Exploring an antibody interface with a DUF2007 protein

The target is the DUF2007 domain-containing protein from Paludibacter sp. 47-17.

Target sequence: MDDKLVKLKTYERMEEALLDQGILAENNIQCSIQNSVSAEILPMLYELDEGIALLVFEQDENKAREILKDYHQADITP

Starting antibody Fv, numbered sequentially along each chain: VH: QVHLQQSGAELLRPGTSVKMSCKASGYTLPNRADGWTKQRPGHGLEWIGDINSEKDIINYNEKFKGKATLTADKSSSTAYMQFSSLTSEDSAIYYCARWELDSYVIELSVYWGQGTSVTVSS VL: DIILTQDELSNPVTSGESVSISCRSSKSLTASPLVSYLNWFLQRPGQSPQLLIYLASHRASGVSDRFSGSGSGTDFTLEISRVKAEDVGVYYCQQTLQYPLTFGGGTKLEIK

Predicted starting complex, target first:
């Protein structure tokens, strides 16, 4: 039983991360947004330019990537 | 895997200084820092401070400010801790530990040195 | 400073049984839904500490699945199933939410 978290995607803007989080939540994928993953895990590993990260469980990574890929292709295809 | 080799045991007189080393070898991750921990018999573990030499960031426990000085030599992959004005309260085992975070799979690794025993004679 | 309190185990544990070790924090260590800033270490007699659990519930690489961590907020538990002789030692919890980093006082595990 692998409960490890992985960094699915990083973002420059919070609204982009919130959108993807909502898409994953709609599809029953647990996820969490972290503003500075290293600093939130260990303050001695702080990195100023780490960005905003969307975390999912490792077992959900492939499904989450396909869901986001399908959504964004359908959303931006003219 | 990272291996940490600490310098040997020290027997010292009060009022002197000691500088101990912690040399890292093996494969290491870029997101890393070295921490120092004091262990006296019956007192458990006490965090002294840590150093991120890649970012030039050093954090000290307020209890050890002015007592401990952390430095690192990146070219030799060696971290150092110097204690000044030694007293019997400084007699302890001192551990270095390398903290590494894999930022893709959120996985923390901690590699401990074998410890340096410091004895300050009264 | 964040104070971590660990209770003593009352008696040596029988080999093959399960044991729970508690850690209580003076401040919530849960900053986001999936992340609590608590680690567990084992120090076997004469050895350096070894990381067992990070982020309250994640096993470090190479650590037996007999070890599991749980809890959130201020209350955390390390569970050890099918206790073996190699599990003897002192168990420390540690918080990494804020400086200064602090450890619990330790919980000694002995087997009769």
């Amino acid at each position: 039983m692998d409960d490890k978290l992985v960094k699915l995607k990083t973002y420059e803007r919070m609204e982009e991360a919130l959108l993807d989080q909502g898409i994953l939540a709609e599809n029953n994928i647990q996820c969490s947004i972290q503003n500075s993953v290293s600093a939130e895990i260990l303050p001695m590993l702080y990195e100023l330019d780490e960005g905003i990260a969307l975390l999912v469980f490792e077992q959900d990574e492939n499904k989450a990537r396909e869901i986001l890929k399908d959504y964004h292709q359908a959303d931006i295809t003219p | 895997q990272v291996h940490l080799q600490q310098s040997g045991a020290e027997l010292l007189r009060p009022g002197t200084s000691v500088k101990m080393s912690c040399k890292a070898s093996g494969y290491t991750l870029p997101n890393r820092a070295d921490g120092w921990t004091k262990q006296r018999p019956g007192h458990g573990l006490e965090w002294i401070g840590d150093i991120n030499s890649e970012k030039d960031i050093i954090n000290y426990n307020e209890k050890f400010k002015g007592k401990a000085t952390l430095t690192a030599d990146k070219s030799s992959s060696t971290a150092y801790m110097q204690f000044s004005s030694l007293t019997s309260e400084d007699s302890a085992i001192y551990y270095c530990a390398r903290w590494e975070l894999d930022s893709y799979v959120i996985e923390l690794s901690v590699y401990w040195g074998q410890g340096t025993s410091v004895t300050v004679s009264s | 400073d964040i104070i971590l309190t660990q209770d003593e185990l009352s008696n040596p544990v029988t080999s093959g049984e399960s044991v729970s070790i508690s850690c209580r924090s003076s401040k919530s260590l849960t900053a986001s839904p999936l992340v609590s800033y608590l680690n567990w270490f084992l120090q076997r007699p004469g050895q350096s500490p070894q990381l067992l659990i990070y982020l309250a519930s994640h096993r470090a690489s190479g650590v037996s699945d007999r070890f599991s961590g749980s809890g959130s907020g201020t209350d955390f538990t390390l569970e050890i199933s099918r206790v073996k002789a190699e599990d003897v030692g002192v168990y420390y919890c540690q918080q990494t939410l804020q400086y200064p980093l602090t450890f619990g006082g330790g919980t000694k595990l002995e087997i009769k």

All structures and effects of sequence changes described here are computed predictions, not measurements.

In what direction, if any, would heavy-chain K55T/V105S move predicted binding to the target?

Result: Downward. In the starting design, heavy-chain V105 in CDR-H3 rests against target K4, while K55 in CDR-H2 only grazes target Y46. The mutant cannot be placed confidently on the target. Trading valine's nonpolar surface for a small hydroxyl may be the cost, but the two replacements are not separated.

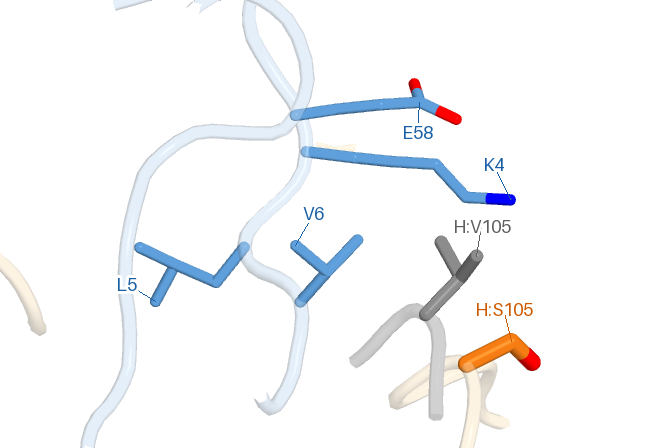
Heavy-chain V105S, with the old side chain in gray, the new one in orange, and target K4, L5, V6 and E58 in blue. Each close-up shows one of several predicted models, with close polar atoms joined by dashes; the description keeps to bonds found in a majority of the models.

Is heavy-chain S103K with light-chain Y99P predicted to improve on the running best?

Result: No, a step backward. Light-chain Y99 in CDR-L3 lies against target P43 and M44 and hydrogen-bonds to the M44 backbone, whereas heavy-chain S103 hardly reaches target K7. No reliable pose emerges. Proline may both remove the aromatic contact and distort the loop.

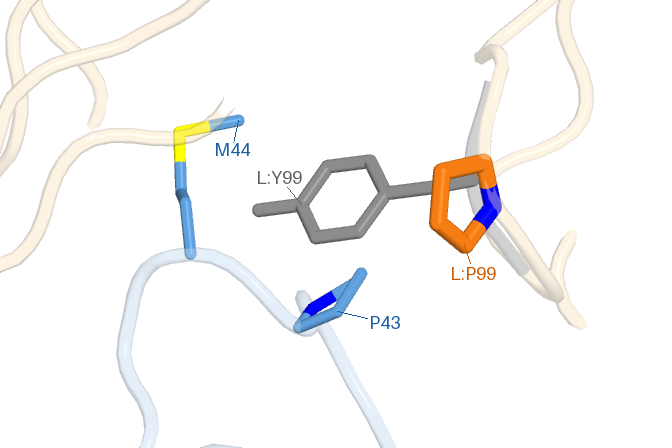
Light-chain Y99P, overlaid on the earlier pose beside target P43 and M44.

Suppose light-chain L101R were present. Would the antibody be a poorer predicted binder?

Result: Yes, a poorer one. This CDR-L3 leucine only brushes target P43 and M44, yet with arginine the binding mode is uncertain. A long, charged side chain probably fits badly beside these nonpolar residues.

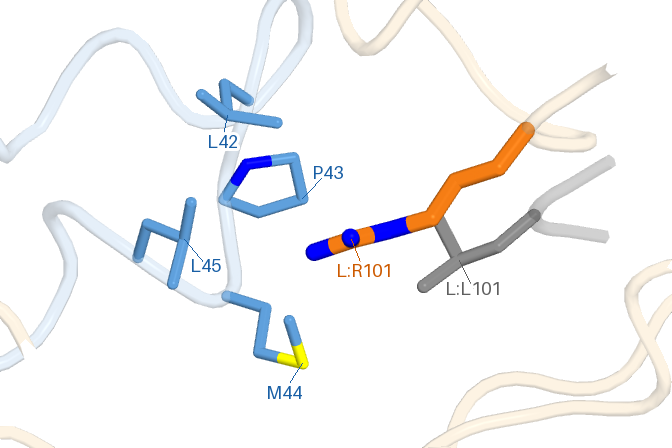
Light-chain L101R near target L42, P43, M44 and L45.

Is it correct to say that heavy-chain Y104F with light-chain S57K outperforms the running best in predicted binding?

Result: Incorrect; it underperforms. Heavy-chain Y104 pairs backbone to backbone with target K7 and hydrogen-bonds to target E61, in a helix. Light-chain S57 in CDR-L2 skims target D3. Phenylalanine lacks the hydroxyl for the E61 bond, a plausible cost, although the mutant has no trustworthy pose and the lysine may contribute.

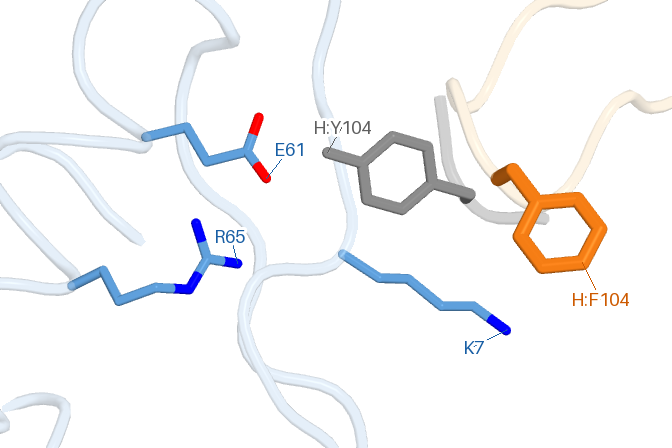
Heavy-chain Y104F with target K7, E61 and R65.

Claim: the heavy-chain L101Q/V105G mutant and the running best are predicted to bind about equally. True or false?

Result: False; the mutant is predicted to bind worse. Heavy-chain L101 sits against target S38 and I41, and heavy-chain V105 against target K4. Glutamine adds polarity, while glycine removes a side chain and may loosen CDR-H3. Either could explain why the mutant finds no convincing placement.

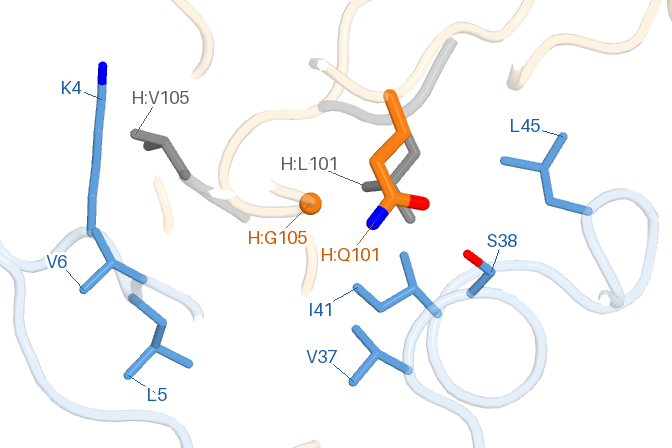
Heavy-chain L101Q/V105G, overlaid on the earlier pose near target K4, S38 and I41.

Which way, if any, would heavy-chain V105W move predicted binding?

Result: Downward. Valine's contact with target K4 gives way to an unresolved pose. Tryptophan may be too bulky, and valine's branched shape may favor the extended backbone that lets its neighbors pair with the target strand.

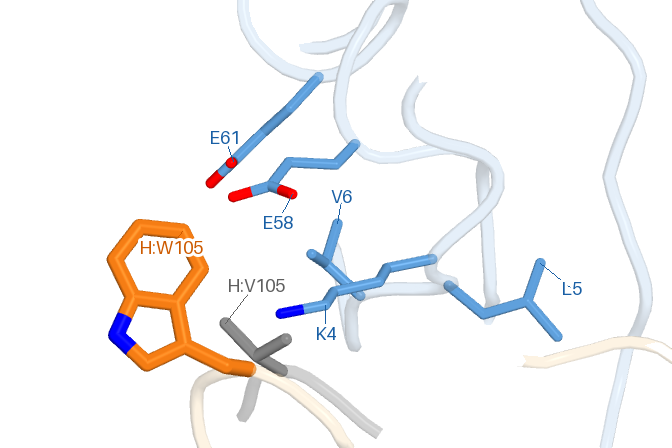
Heavy-chain V105W, overlaid on the earlier pose near target K4, V6 and E58.

Would heavy-chain Y104W with light-chain L55P be a predicted improvement on the running best?

Result: No, a step backward. Tryptophan removes the hydroxyl that reaches target E61, and proline replaces a CDR-L2 leucine that leans on target I41. The complex is too uncertain to show which loss matters.

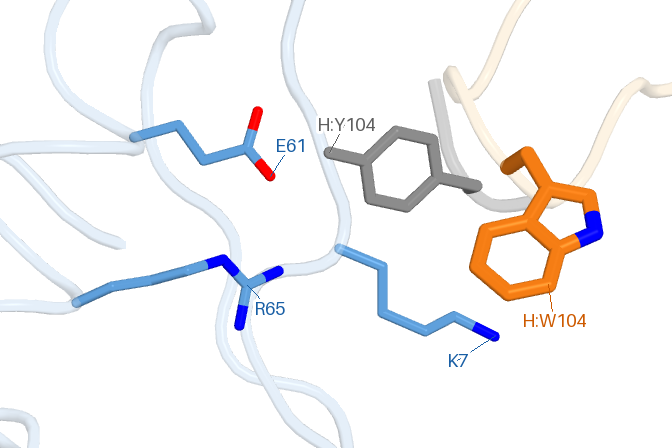
Heavy-chain Y104W, overlaid on the earlier pose with target K7, E61 and R65.

Suppose heavy-chain N31Q/N52L were present. Would the antibody be expected to become a poorer binder?

Result: Yes, a poorer one. N31 in CDR-H1 hydrogen-bonds to target S38 and touches target L45, and N52 in CDR-H2 bonds to the backbone of target M44. The mutant lacks a dependable pose. Leucine's side chain cannot hydrogen-bond and glutamine may overreach, so either could contribute.

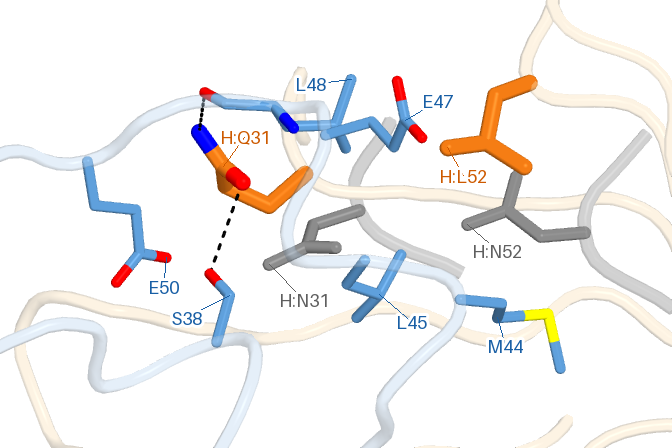
Heavy-chain N31Q/N52L near target S38, M44 and L45.

Is it correct to say that heavy-chain L108I outperforms the running best in predicted binding?

Result: Correct; it outperforms the starting design and becomes the running best. Leucine at this CDR-H3 position contacts target L42, whereas isoleucine reaches both I41 and L42. Moving the branch seems to fit this nonpolar loop more closely. Elsewhere, heavy-chain K55 gains a salt bridge with target E47, and light-chain H58 stops packing against target D3.

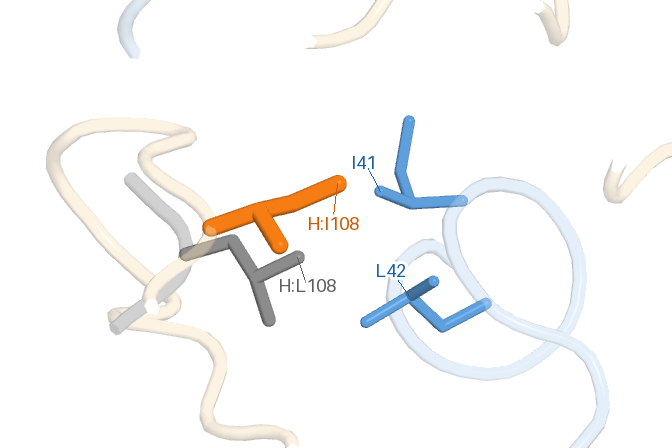
Heavy-chain L108I beside target I41 and L42.

Claim: the light-chain Y37F mutant and the running best have about equal predicted binding. True or false?

Result: True, about equal, so the replacement is not kept. The CDR-L1 ring still lies against target E40 and I41 but loses its hydrogen bond to the E40 backbone. The bond from light-chain P33 to target S32 also disappears. The ring appears to matter more than its hydroxyl.

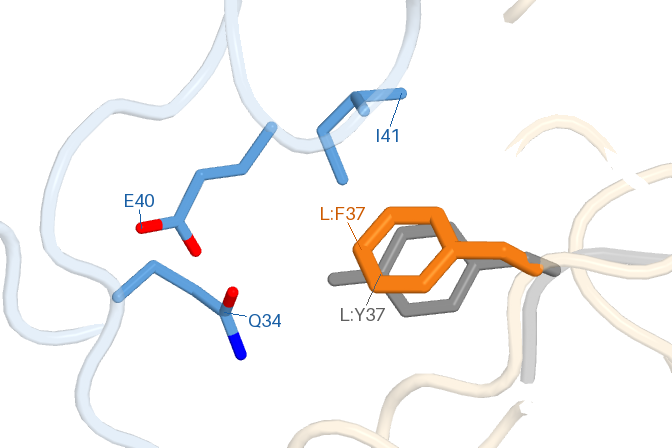
Light-chain Y37F with target Q34, E40 and I41.

In what direction, if any, would heavy-chain W99E move modelled binding?

Result: Downward. W99 in CDR-H3 covers target L42 and M44, while glutamate meets target L45 in a shifted pose. New packing forms around target M44 and Y46, but heavy-chain N31 and N52 lose their hydrogen bonds and heavy-chain K55 its salt bridge. A charge is probably a poor substitute for a broad ring on this greasy patch.

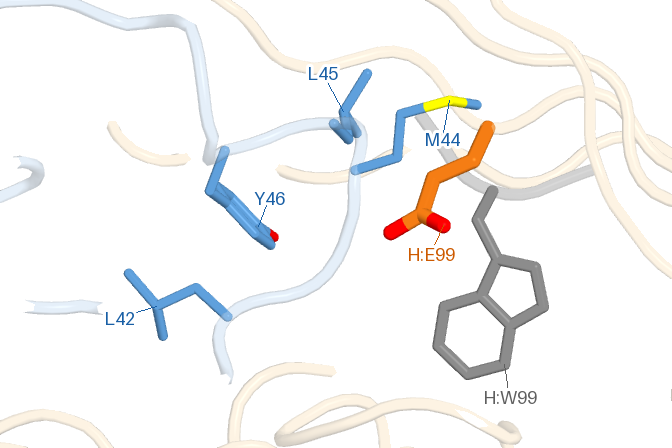
Heavy-chain W99E with target L42, M44, L45 and Y46.

Is heavy-chain D50I/Y104D predicted to be an improvement on the running best?

Result: No, a step backward. Heavy-chain position 50 touches target M44 with either side chain. Aspartate at heavy-chain 104, however, loses the bonds to target K7 and E61 and only grazes V6 and K7. The pose moves, and heavy-chain N31 and N52 lose their hydrogen bonds. Repulsion from target E61 is plausible, though neither replacement is tested alone.

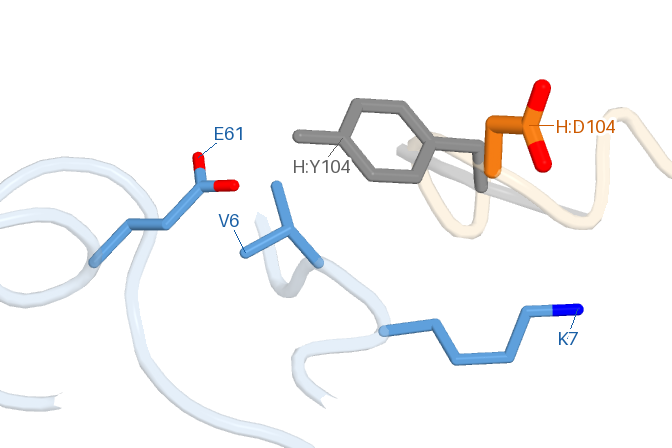
Heavy-chain Y104D with target V6, K7 and E61.

Suppose heavy-chain I106F were present. Would predicted binding be poorer?

Result: Yes, far poorer. I106 pairs its backbone with target L5 and nestles among target L5, I41 and L55, linking the strands to the nonpolar loop. With phenylalanine no credible pose remains, suggesting that this space cannot take a larger, rigid ring.

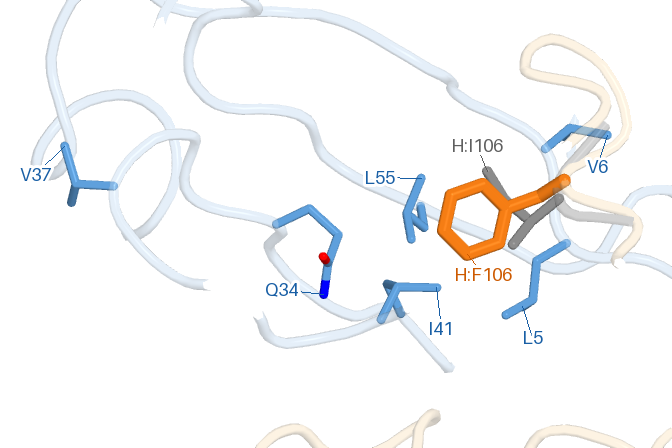
Heavy-chain I106F among target L5, V37, I41 and L55.

Is it correct to expect heavy-chain Y104L/V105W to outperform the running best?

Result: Incorrect; it is predicted to underperform by a wide margin. Leucine cannot reproduce tyrosine's bond to target E61, and tryptophan, already unfavorable alone, replaces the valine beside target K4. With the placement in doubt, their shares of the loss are unknown.

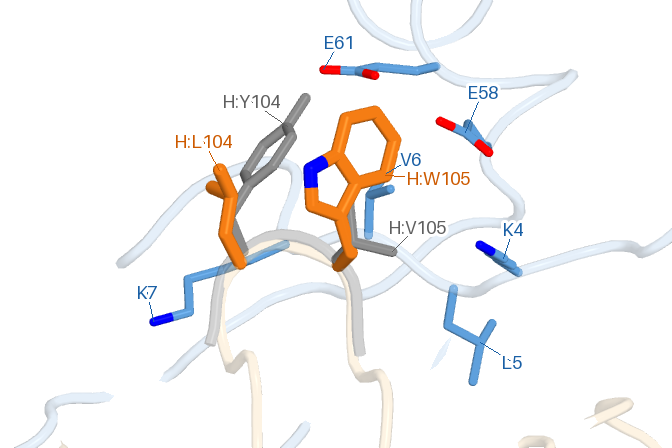
Heavy-chain Y104L/V105W, overlaid on the earlier pose near target K4, K7 and E61.

Claim: light-chain V35I/H58F leaves predicted binding about equal to that of the running best. True or false?

Result: False; the mutant is predicted to bind better, and both replacements are carried forward. In CDR-L1, isoleucine keeps valine's contact with target I41. In CDR-L2, histidine touches target K4 and bonds to the D3 backbone, while phenylalanine gives up that bond and spreads across target D3, K4, L5 and F57. Broader nonpolar packing may explain the gain, but the credit belongs to the pair.

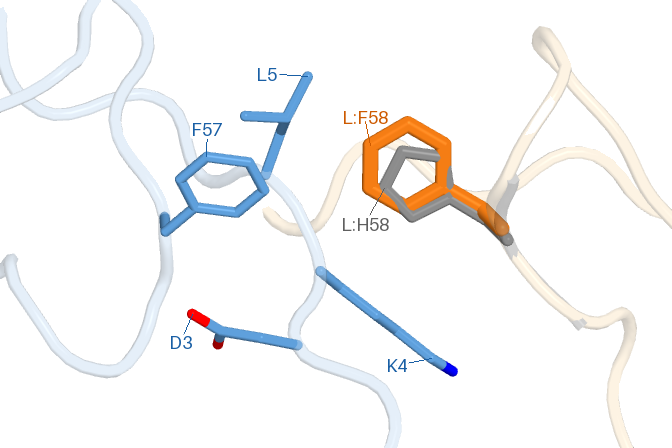
Light-chain H58F with target D3, K4, L5 and F57.

Which way, if any, would heavy-chain D102G with light-chain Y37F move predicted binding?

Result: Upward, and both join the running best. Heavy-chain position 102 has no lasting target contact before or after. Light-chain F37 stays against target I41 but gives up tyrosine's bond to target Q34 and its bond and packing with E40. Light-chain I35 and F58 also lose touch with target I41 and D3, respectively. These contacts do not explain the gain. Y37F was neutral earlier, so glycine may help CDR-H3 settle, but the background has since changed.

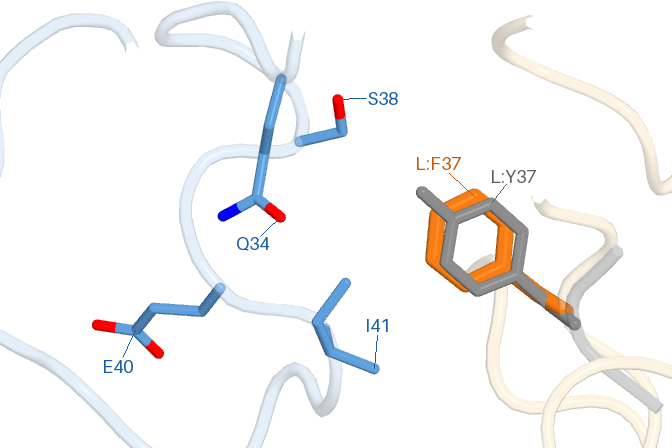
Light-chain Y37F with target Q34, S38, E40 and I41.

Is heavy-chain Y104W with light-chain Y99V predicted to improve on the running best?

Result: No, a step backward. Tryptophan keeps the backbone pairing with target K7 and rests against it, but loses tyrosine's contacts with target V6 and E61. Valine scarcely reaches target P43 and drops the bond to the M44 backbone. Light-chain P33 and L55 also let go of target S32 and I41, respectively. Losing either tyrosine could account for the decline.

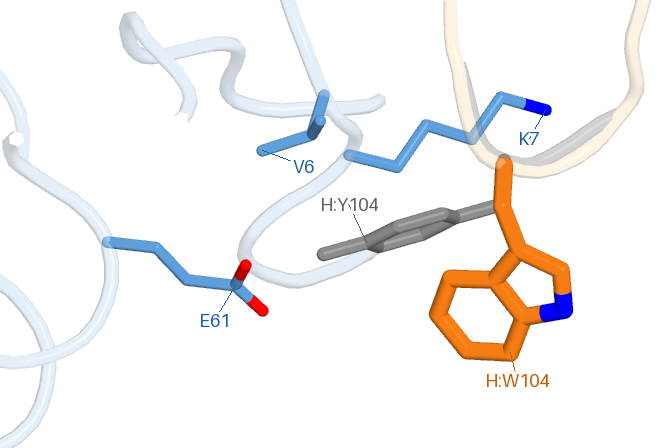
Heavy-chain Y104W with target V6, K7 and E61.

The overall best design carries heavy-chain D102G/L108I and light-chain V35I/Y37F/H58F. It is predicted to bind far better than the start, with moderate confidence in its interface.

Final sequence: VH: QVHLQQSGAELLRPGTSVKMSCKASGYTLPNRADGWTKQRPGHGLEWIGDINSEKDIINYNEKFKGKATLTADKSSSTAYMQFSSLTSEDSAIYYCARWELGSYVIEISVYWGQGTSVTVSS VL: DIILTQDELSNPVTSGESVSISCRSSKSLTASPLISFLNWFLQRPGQSPQLLIYLASFRASGVSDRFSGSGSGTDFTLEISRVKAEDVGVYYCQQTLQYPLTFGGGTKLEIK

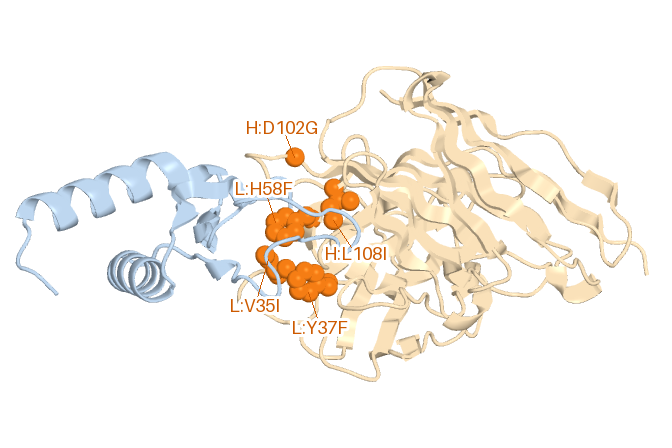
The final complex, with the target in pale blue, the antibody in pale orange, and side chains that differ from the start as orange spheres.

The predictions favor a binder that holds both the target strand from L5 to K7 and the nonpolar target loop from I41 to L45. Along the strand, they favor backbone pairing by CDR-H3, with heavy-chain Y104 offering a hydroxyl to target E61, compact branched side chains at heavy-chain 105 and 106, and heavy-chain E107 forming a salt bridge with target K4. Nonpolar light-chain L34, I35 and F58 gather around target L5.

At the loop, they favor a broad ring at heavy-chain 99, isoleucine at heavy-chain 108 and an aromatic ring at light-chain 37, whose hydroxyl is dispensable. Heavy-chain N52 and light-chain Y99 supply hydrogen bonds to the target M44 backbone. The clearest things to avoid are charge at heavy-chain 99 or light-chain 101 and bulky rings at heavy-chain 105 or 106. Replacing heavy-chain Y104 or light-chain Y99, or putting proline at contact positions, also looks unfavorable, though that evidence comes only from paired replacements.